The starting design was an antibody Fv, a heavy-chain and a light-chain variable domain, set against a metallo-beta-lactamase domain-containing protein from an Opitutae bacterium. All structures and binding effects described here were inferred by computation, not observed.

Target sequence: MDFQPIQITQWVSDKDKLDLFGREVDVLHVPGHCPGNVAFHVPSEGWCFVGDAIFAGSIGRTDLPGGDFATLEKSIKEKLYTLPPATSLHPGHGPDTTVEREMATNPFVPA

Starting design: VH: QVQLKQSGPGLVQPGGSLSITCTVSGFTSDFYTDHWVRQSPGKGLEWLGVIFSDGSTDYNTPFTSRLSINKDNSKSQVFFKMNSLQSNDTAIYYCARVDLLLGNSMYYWGQGTLVTVSA VL: DIQMTQSPVILSVSPGERVSFSCRASQSILKNLHWYQQRTNGSPRLLIKYATELVSGIPSRFSGSGSGTDFTLSINSVESEDIADYYCQQAFGYPWTFGAGTKLELK

Modelled complex:
Amino acid sequence: MDFQPIQITQWVSDKDKLDLFGREVDVLHVPGHCPGNVAFHVPSEGWCFVGDAIFAGSIGRTDLPGGDFATLEKSIKEKLYTLPPATSLHPGHGPDTTVEREMATNPFVPA
Amino acid sequence: QVQLKQSGPGLVQPGGSLSITCTVSGFTSDFYTDHWVRQSPGKGLEWLGVIFSDGSTDYNTPFTSRLSINKDNSKSQVFFKMNSLQSNDTAIYYCARVDLLLGNSMYYWGQGTLVTVSA
Amino acid sequence: DIQMTQSPVILSVSPGERVSFSCRASQSILKNLHWYQQRTNGSPRLLIKYATELVSGIPSRFSGSGSGTDFTLSINSVESEDIADYYCQQAFGYPWTFGAGTKLELK
């Protein structure tokens, strides 16, 4: 289930697109930490909110029920490391980073 | 064909400064980092630092007070400057590029610049 | 800093022999280990990335194995152009560090 805050009108919705202060938000499916994990990419600003998928110099746990390292590795490489290099990654915890910084420095999912 | 071409060589007096320009040609990706590595008889291969595409840098701790890495993307050039050289800084200095699309490994190397610090 | 220890210092072998180079890290580096070749008067040349991945254009007689702290580079049948120094390098974290190298020479 997508935990997006955007819901139109009466009922909180699960939508493919979000509005963030008039900006289009792309929803990226990034399973591996948990099966339903998503990231929110704002191309116009160069932001990506990644929750617990990836952190500065680390990645989300994959050893809890529903987690899988091979799945998370694939998600990071295919959905996050393919964004523009300067894209800011905003994790659920810890400092922000960039796509380029993590491709260059992350020892758990290298480029 | 990717080529990294370094300026040099250099003879430096003790206490002097070293500047090396690395010019990159034939590289078309936006996914890269540029590194400096030196090689000396006393310490072998020694990583000195990196510059990211956004201009941010990380330096090996012993060099932080005297090393500056900069770049000019419009000229495809990376600049290495080190101050306060002493005899144990005599080495071959390399620039190297990581192509992040091929992995976090130094795939392309410059030809090296021999720097001699005479007593 | 992560220390990288290579052994032996020198390997002397006859052409056609199998040879192995050892590299040990002072802590786990997972598979973040690269191998380089350096011929006399040459720049380092990347051979193996991430411990086991043969780099495009490198002869298939080269292979790499290991993870964690213990790594091996192998040449299954040494040729005369393989005379060089061989270095391991960890890319787990900055500062990147190299082993002291192993010199391969022919008897």

Numbering runs sequentially along each chain and follows no antibody scheme. The heavy chain lay mainly along the target helix carrying Glu100, Arg101, Met103, Ala104 and Thr105, and reached across to the target's Pro85. The light chain met the end of that helix and the loop beyond it, at Pro107, Phe108 and Pro110. Each variant was made from, and compared with, the parent sequence, meaning the best design up to that point.

The first variant carried heavy-chain N104Y in CDR-H3, where the asparagine rested against the target's Ala104 and hydrogen-bonded to its backbone. The swap was computed to be strongly unfavorable. No reliable binding arrangement emerged, so the tyrosine's contacts could not be read. A large ring may simply not have fitted where a compact amide did.

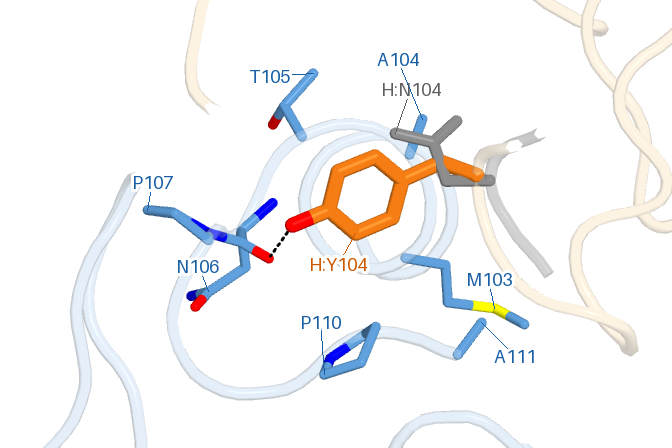
Heavy-chain N104Y near the target's Ala104, Thr105 and Pro107, with the old side chain gray, the new one orange and target residues blue. Each close-up shows one of several predicted models, with close polar atoms joined by dashes; only those that persist from model to model count as bonds in the text.

Heavy-chain T57A shortened a CDR-H2 threonine that had no lasting contact with the target. By the score, the variant was level with the parent sequence. Alanine made no steady contact either, and although heavy-chain Phe52 came away from the target's Ala104, that seemed to matter little.

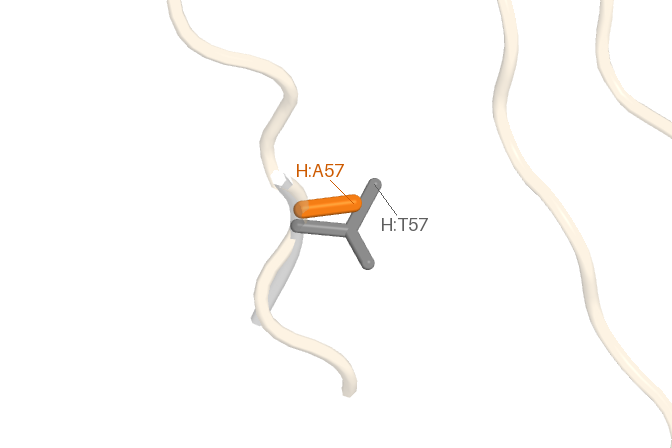
Heavy-chain T57A, with no target residue close enough to be drawn.

In CDR-H1, heavy-chain F31K replaced a phenylalanine that lay against the target's Pro85 and Met103. This swap was expected to help, and the variant became the parent sequence. Lysine kept both contacts and added hydrogen bonds to the backbone of the target's Tyr81 and Leu83, while heavy-chain Asp30 settled against Pro85. The likely lesson is that a long side chain can do two jobs, packing with its carbon stem while its charged tip donates hydrogen bonds to backbone carbonyls.

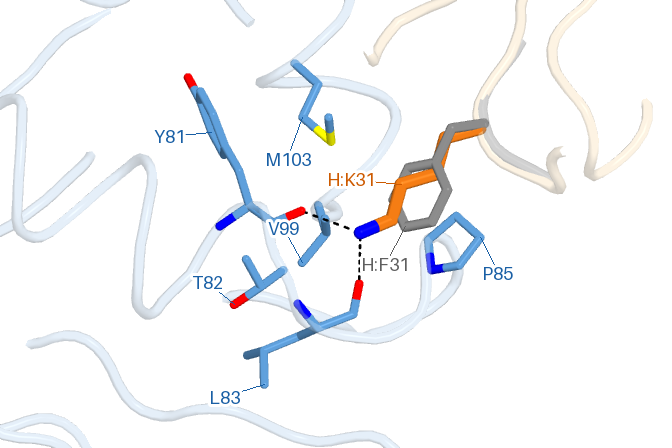
Heavy-chain F31K among the target's Tyr81, Leu83, Pro85 and Met103.

Heavy-chain S56E put an acid in place of a CDR-H2 serine that only grazed the target's Arg101. The swap was computed to be neutral. Opposite charges might have paired, but the glutamate found no stable partner on the target.

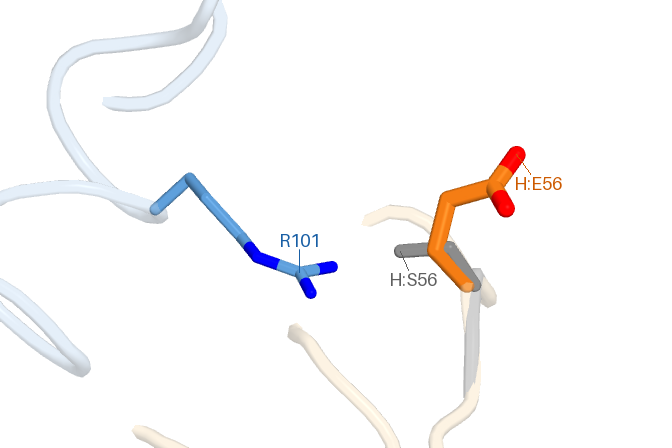
Heavy-chain S56E beside the target's Arg101.

Light-chain L30F enlarged a CDR-L1 leucine that sat against the target's Phe108. The variant was inferior by the score. Phenylalanine packed against the same residue, so the contacts did not explain the loss; perhaps the rigid ring fitted less comfortably than the branched leucine.

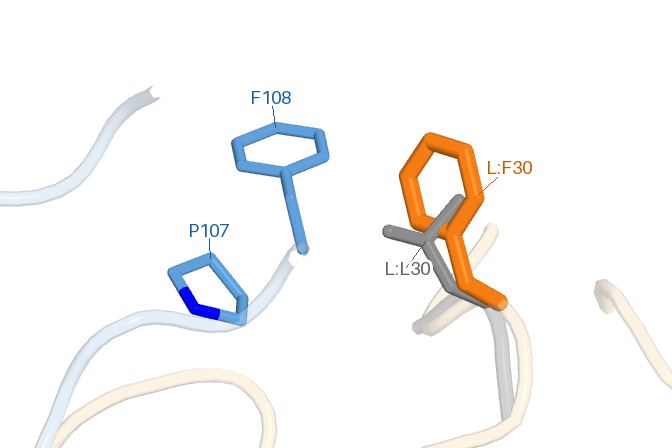
Light-chain L30F near the target's Pro107 and Phe108.

Heavy-chain Y32T removed a CDR-H1 ring that made only glancing contact with the target's Glu100. It was expected neither to help nor to hurt. Threonine brushed Glu100 in the same way, suggesting that the ring contributed little. Elsewhere, heavy-chain Phe52 left the target's Thr105, and one like-charge encounter replaced another: heavy-chain Asp54 moved away from the target's Glu100 as light-chain Lys31 approached its Lys77.

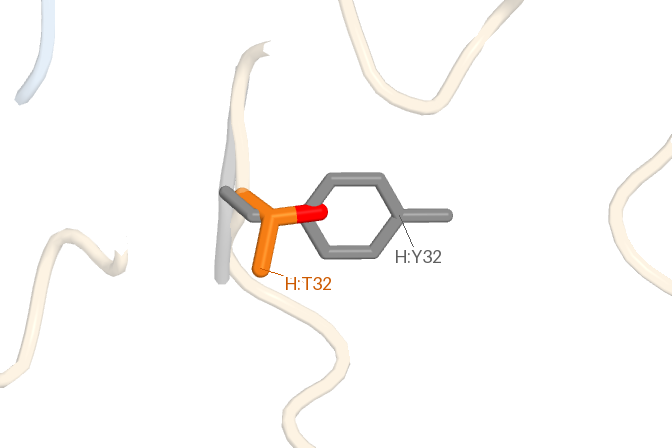
Heavy-chain Y32T, with no target residue near enough to appear.

The next variant combined heavy-chain K31R and M106I. The lysine bonded to the backbone of the target's Tyr81 and Leu83 and packed against Pro85 and Met103, whereas the CDR-H3 methionine had no steady target contact. Together the swaps were computed to be favorable, and both passed into the parent sequence.

Arginine kept all of lysine's contacts, and isoleucine stayed off the target. Heavy-chain Phe52 lost contact with the target's Glu100 and Ala104, and heavy-chain Asp54 drew away from Glu100. Arginine's broader hydrogen-bonding group may have suited the backbone site, or isoleucine may have steadied its loop, but neither swap was tested alone.

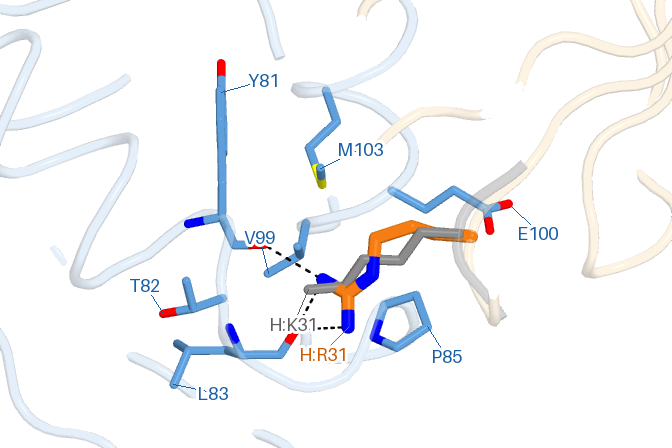
Heavy-chain K31R among the target's Tyr81, Leu83, Pro85 and Met103.

Heavy-chain S53R changed a CDR-H2 serine that held the target's Glu100 by two hydrogen bonds, one involving backbone. The swap was expected to hurt. Arginine lost both bonds and merely skimmed Glu100 and Pro85, while heavy-chain Asp54 came close to the like-charged Glu100. Complementary charge apparently could not replace a short hydroxyl at the right distance.

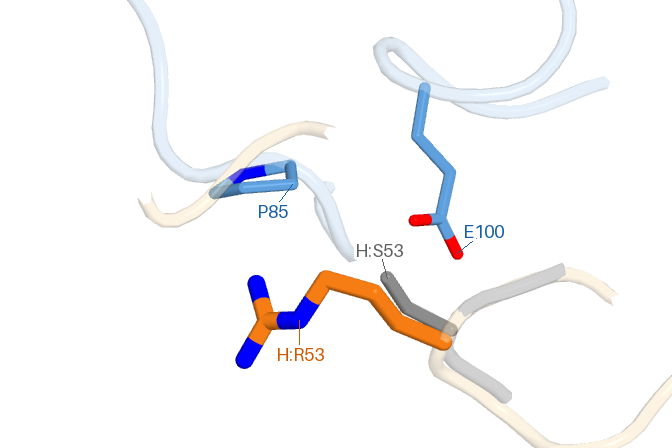
Heavy-chain S53R near the target's Pro85 and Glu100.

Light-chain F92Y added a hydroxyl to the CDR-L3 ring that rested on the target's Pro107. The score did not separate this variant from the parent sequence. Tyrosine kept the packing and gained no hydrogen bond, so the ring was probably the working part of either residue.

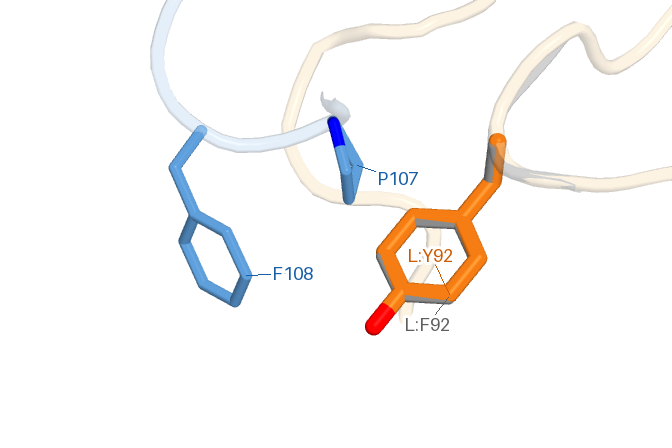
Light-chain F92Y beside the target's Pro107 and Phe108.

Light-chain F92Y, at the Pro107 contact, was then paired with heavy-chain S29H, at a CDR-H1 serine with no regular target partner. The pair was computed to be unfavorable. Tyrosine again lay on Pro107, histidine made no steady contact, and heavy-chain Phe52 and Asp54 both moved toward the target's Glu100. Since F92Y alone had been neutral, suspicion fell on the histidine or the combination, possibly through a change in loop shape.

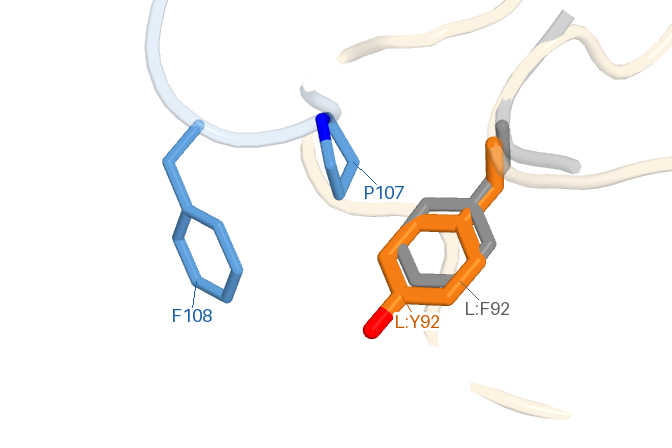
Light-chain F92Y, one of the paired swaps, with the target's Pro107 and Phe108.

Heavy-chain S53T added a methyl group to the serine that was doubly hydrogen-bonded to the target's Glu100. No appreciable change in binding was expected. Threonine preserved both bonds and also packed against Glu100, while heavy-chain Phe52 regained the target's Ala104. Set beside the arginine result, this suggested that the small hydroxyl mattered and the extra packing did not.

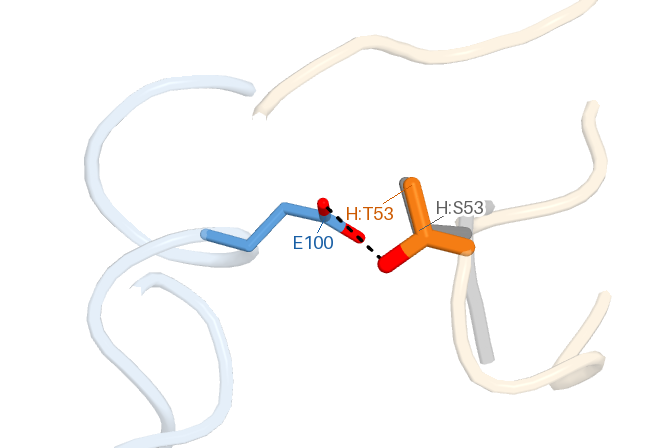
Heavy-chain S53T next to the target's Glu100.

Heavy-chain R31H replaced the arginine that reached the backbone of the target's Tyr81 and Leu83 across Pro85 and Met103. This variant was far inferior by the score. Histidine retained the packing but lost both hydrogen bonds, and heavy-chain Phe52's renewed contact with the target's Glu100 did not compensate. Like the original phenylalanine, histidine covered the nonpolar surface without engaging the backbone, probably because it lacked the long, charged reach of lysine or arginine.

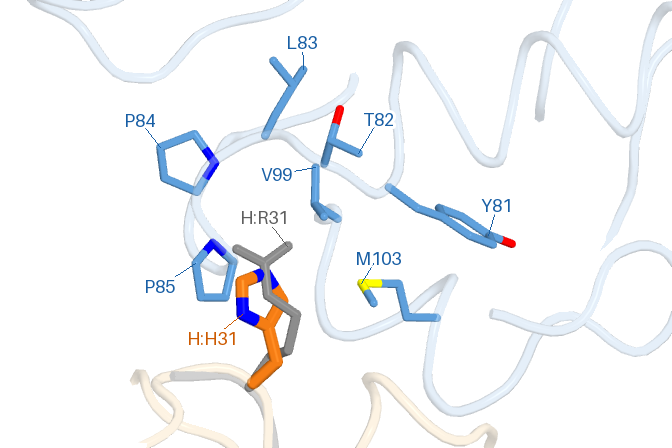
Heavy-chain R31H among the target's Tyr81, Leu83, Pro85 and Met103.

Heavy-chain N104F exchanged the asparagine bonded to the backbone of the target's Ala104 for a nonpolar ring. It was expected to hurt badly. Phenylalanine touched the target's Ala104, Thr105, Asn106 and Pro110 but could not make the hydrogen bond. Heavy-chain Asp30 also left the target's Pro85 as Phe52 met its Glu100. Together with the tyrosine result, this suggested that aromatic bulk disturbed the fit here, however much surface it touched.

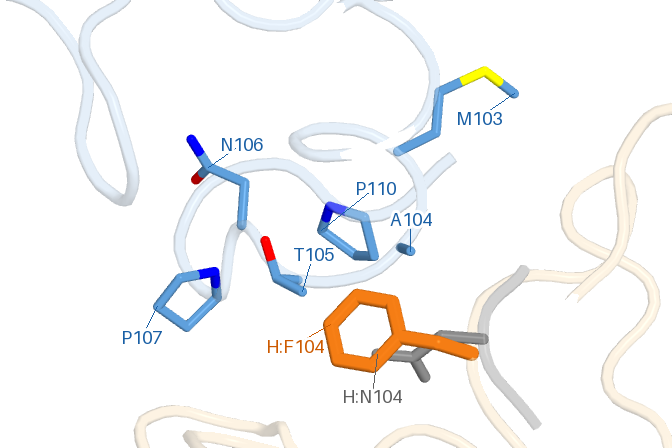
Heavy-chain N104F near the target's Ala104, Thr105, Asn106 and Pro110.

Heavy-chain G103S gave a side chain to a CDR-H3 glycine that lay just within reach of the target's Ala111. The variant was superior by the score and took over as the parent sequence. Serine's own contact remained marginal, but light-chain Lys31 now formed a salt bridge with the target's Glu73 and packed against Pro110, while also nearing the like-charged Lys77. Serine is less flexible than glycine, so the benefit may have come indirectly from a better-settled loop.

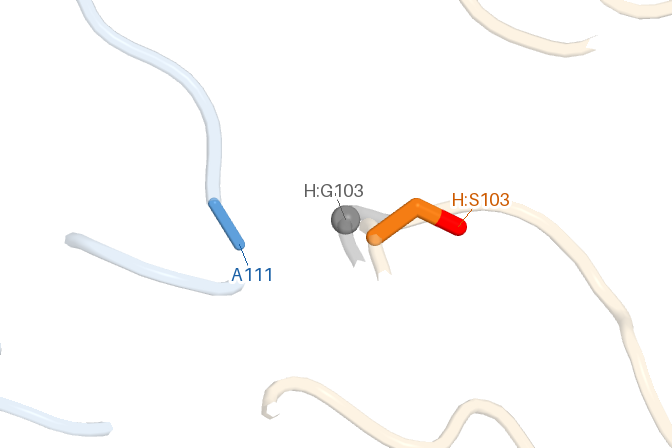
Heavy-chain G103S beside the target's Ala111.

Heavy-chain S53D was combined with light-chain Y50P. The serine hydrogen-bonded to the target's Glu100, and the CDR-L2 tyrosine lay against its Pro110 and bonded to the backbone of Ala111. The combination was computed to be highly unfavorable, and no dependable placement on the target was found. Aspartate would have set one acid against another, while proline would have removed a ring and a hydroxyl and constrained the backbone. Either or both could have been responsible.

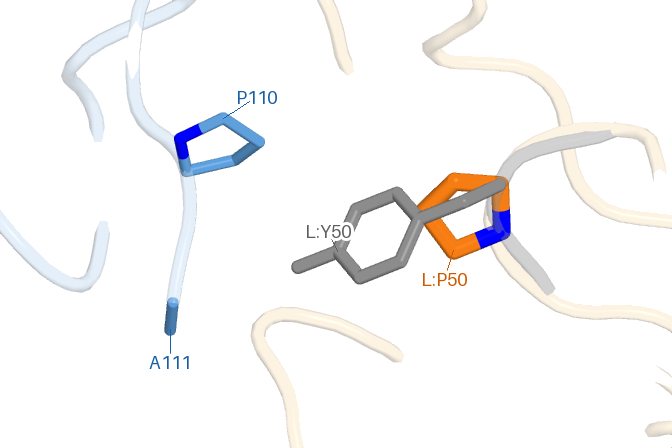
Light-chain Y50P, overlaid on the parent sequence's pose, with the target's Pro110 and Ala111.

Heavy-chain D54E lengthened a CDR-H2 acid that scarcely touched the target's Glu100. The variant tied with the parent sequence by the score, and glutamate stayed just as peripheral. Heavy-chain Leu100 gained the target's Ala111, heavy-chain Phe52 lost its Thr105, and light-chain Lys31 left both Glu73 and Lys77. The salt bridge to Glu73 therefore seemed dispensable, at least when the nearby repulsion went with it.

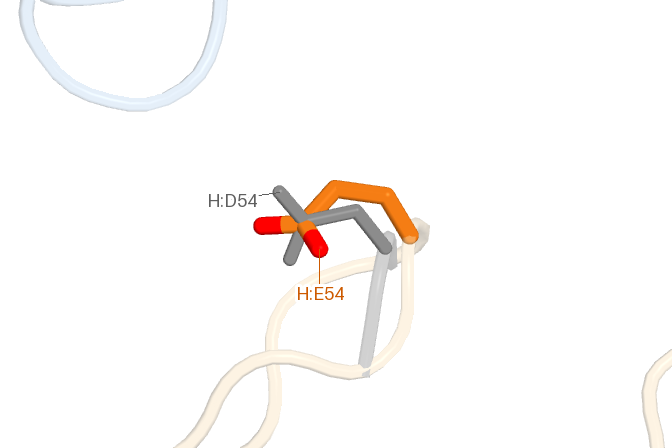
Heavy-chain D54E, with no target residue within drawing distance.

Heavy-chain D30K reversed the charge of the CDR-H1 aspartate that leaned on the target's Pro85. The swap was expected to hurt. Lysine hardly touched Pro85, although heavy-chain Arg31 gained a bond to the backbone of the target's Thr82 and Phe52 touched its Glu100. The lost packing, or a second positive charge beside Arg31, may have outweighed those additions.

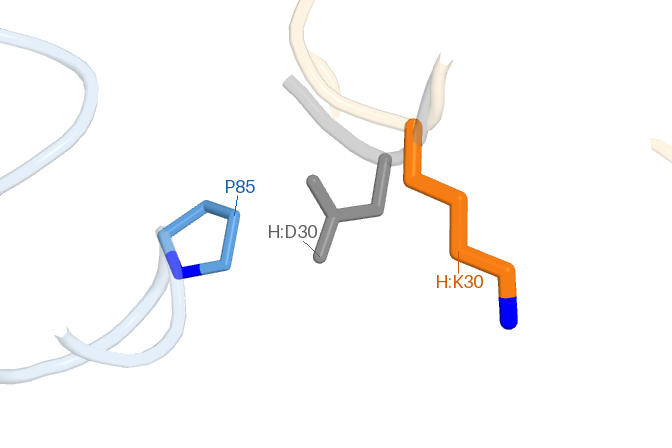
Heavy-chain D30K next to the target's Pro85.

The best design overall was the G103S variant, which differed from the start by heavy-chain F31R, G103S and M106I. It was far superior to the starting design by the score, and its interface was predicted with confidence.

Final design: VH: QVQLKQSGPGLVQPGGSLSITCTVSGFTSDRYTDHWVRQSPGKGLEWLGVIFSDGSTDYNTPFTSRLSINKDNSKSQVFFKMNSLQSNDTAIYYCARVDLLLSNSIYYWGQGTLVTVSA VL: DIQMTQSPVILSVSPGERVSFSCRASQSILKNLHWYQQRTNGSPRLLIKYATELVSGIPSRFSGSGSGTDFTLSINSVESEDIADYYCQQAFGYPWTFGAGTKLELK

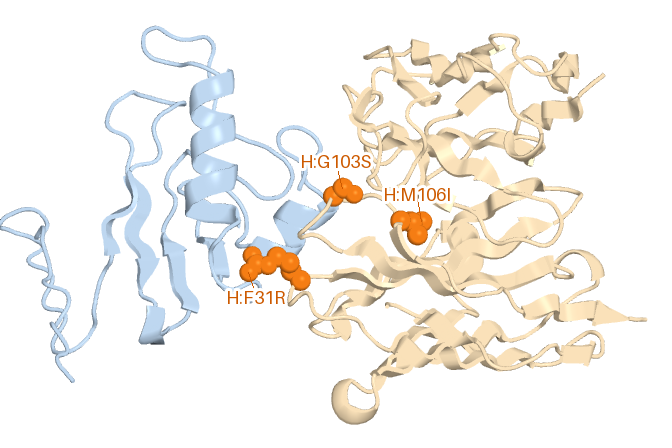
The whole final complex, with the target pale blue, the binder pale orange and the side chains that differ from the start as orange spheres.

For this target, the predictions favored a long, positively charged side chain at heavy-chain position 31, able to pack against the target's Pro85 and Met103 and bond to the backbone of Tyr81 and Leu83. They favored serine or threonine at heavy-chain 53 for the target's Glu100, and aspartate over lysine at heavy-chain 30. In CDR-H3 they preferred serine to glycine at 103, and asparagine to an aromatic residue at 104, although that asparagine was not among the firm contacts of the final model.

On the light chain, leucine at 30 suited the target's Phe108, and either phenylalanine or tyrosine at 92 suited its Pro107. The rest of the modelled interface was never varied in isolation. It included heavy-chain Asp58 and Phe52 at the target's Arg101, heavy-chain Leu100 on Met103 and Ala104, and light-chain Tyr94, Asn32 and Tyr50 along the target from Thr105 to Ala111. The predictions argued most against giving up a well-placed hydrogen bond for bulk or nominal charge pairing, and they offered no reward for the swaps tried at the peripheral heavy-chain positions 54, 56 and 57.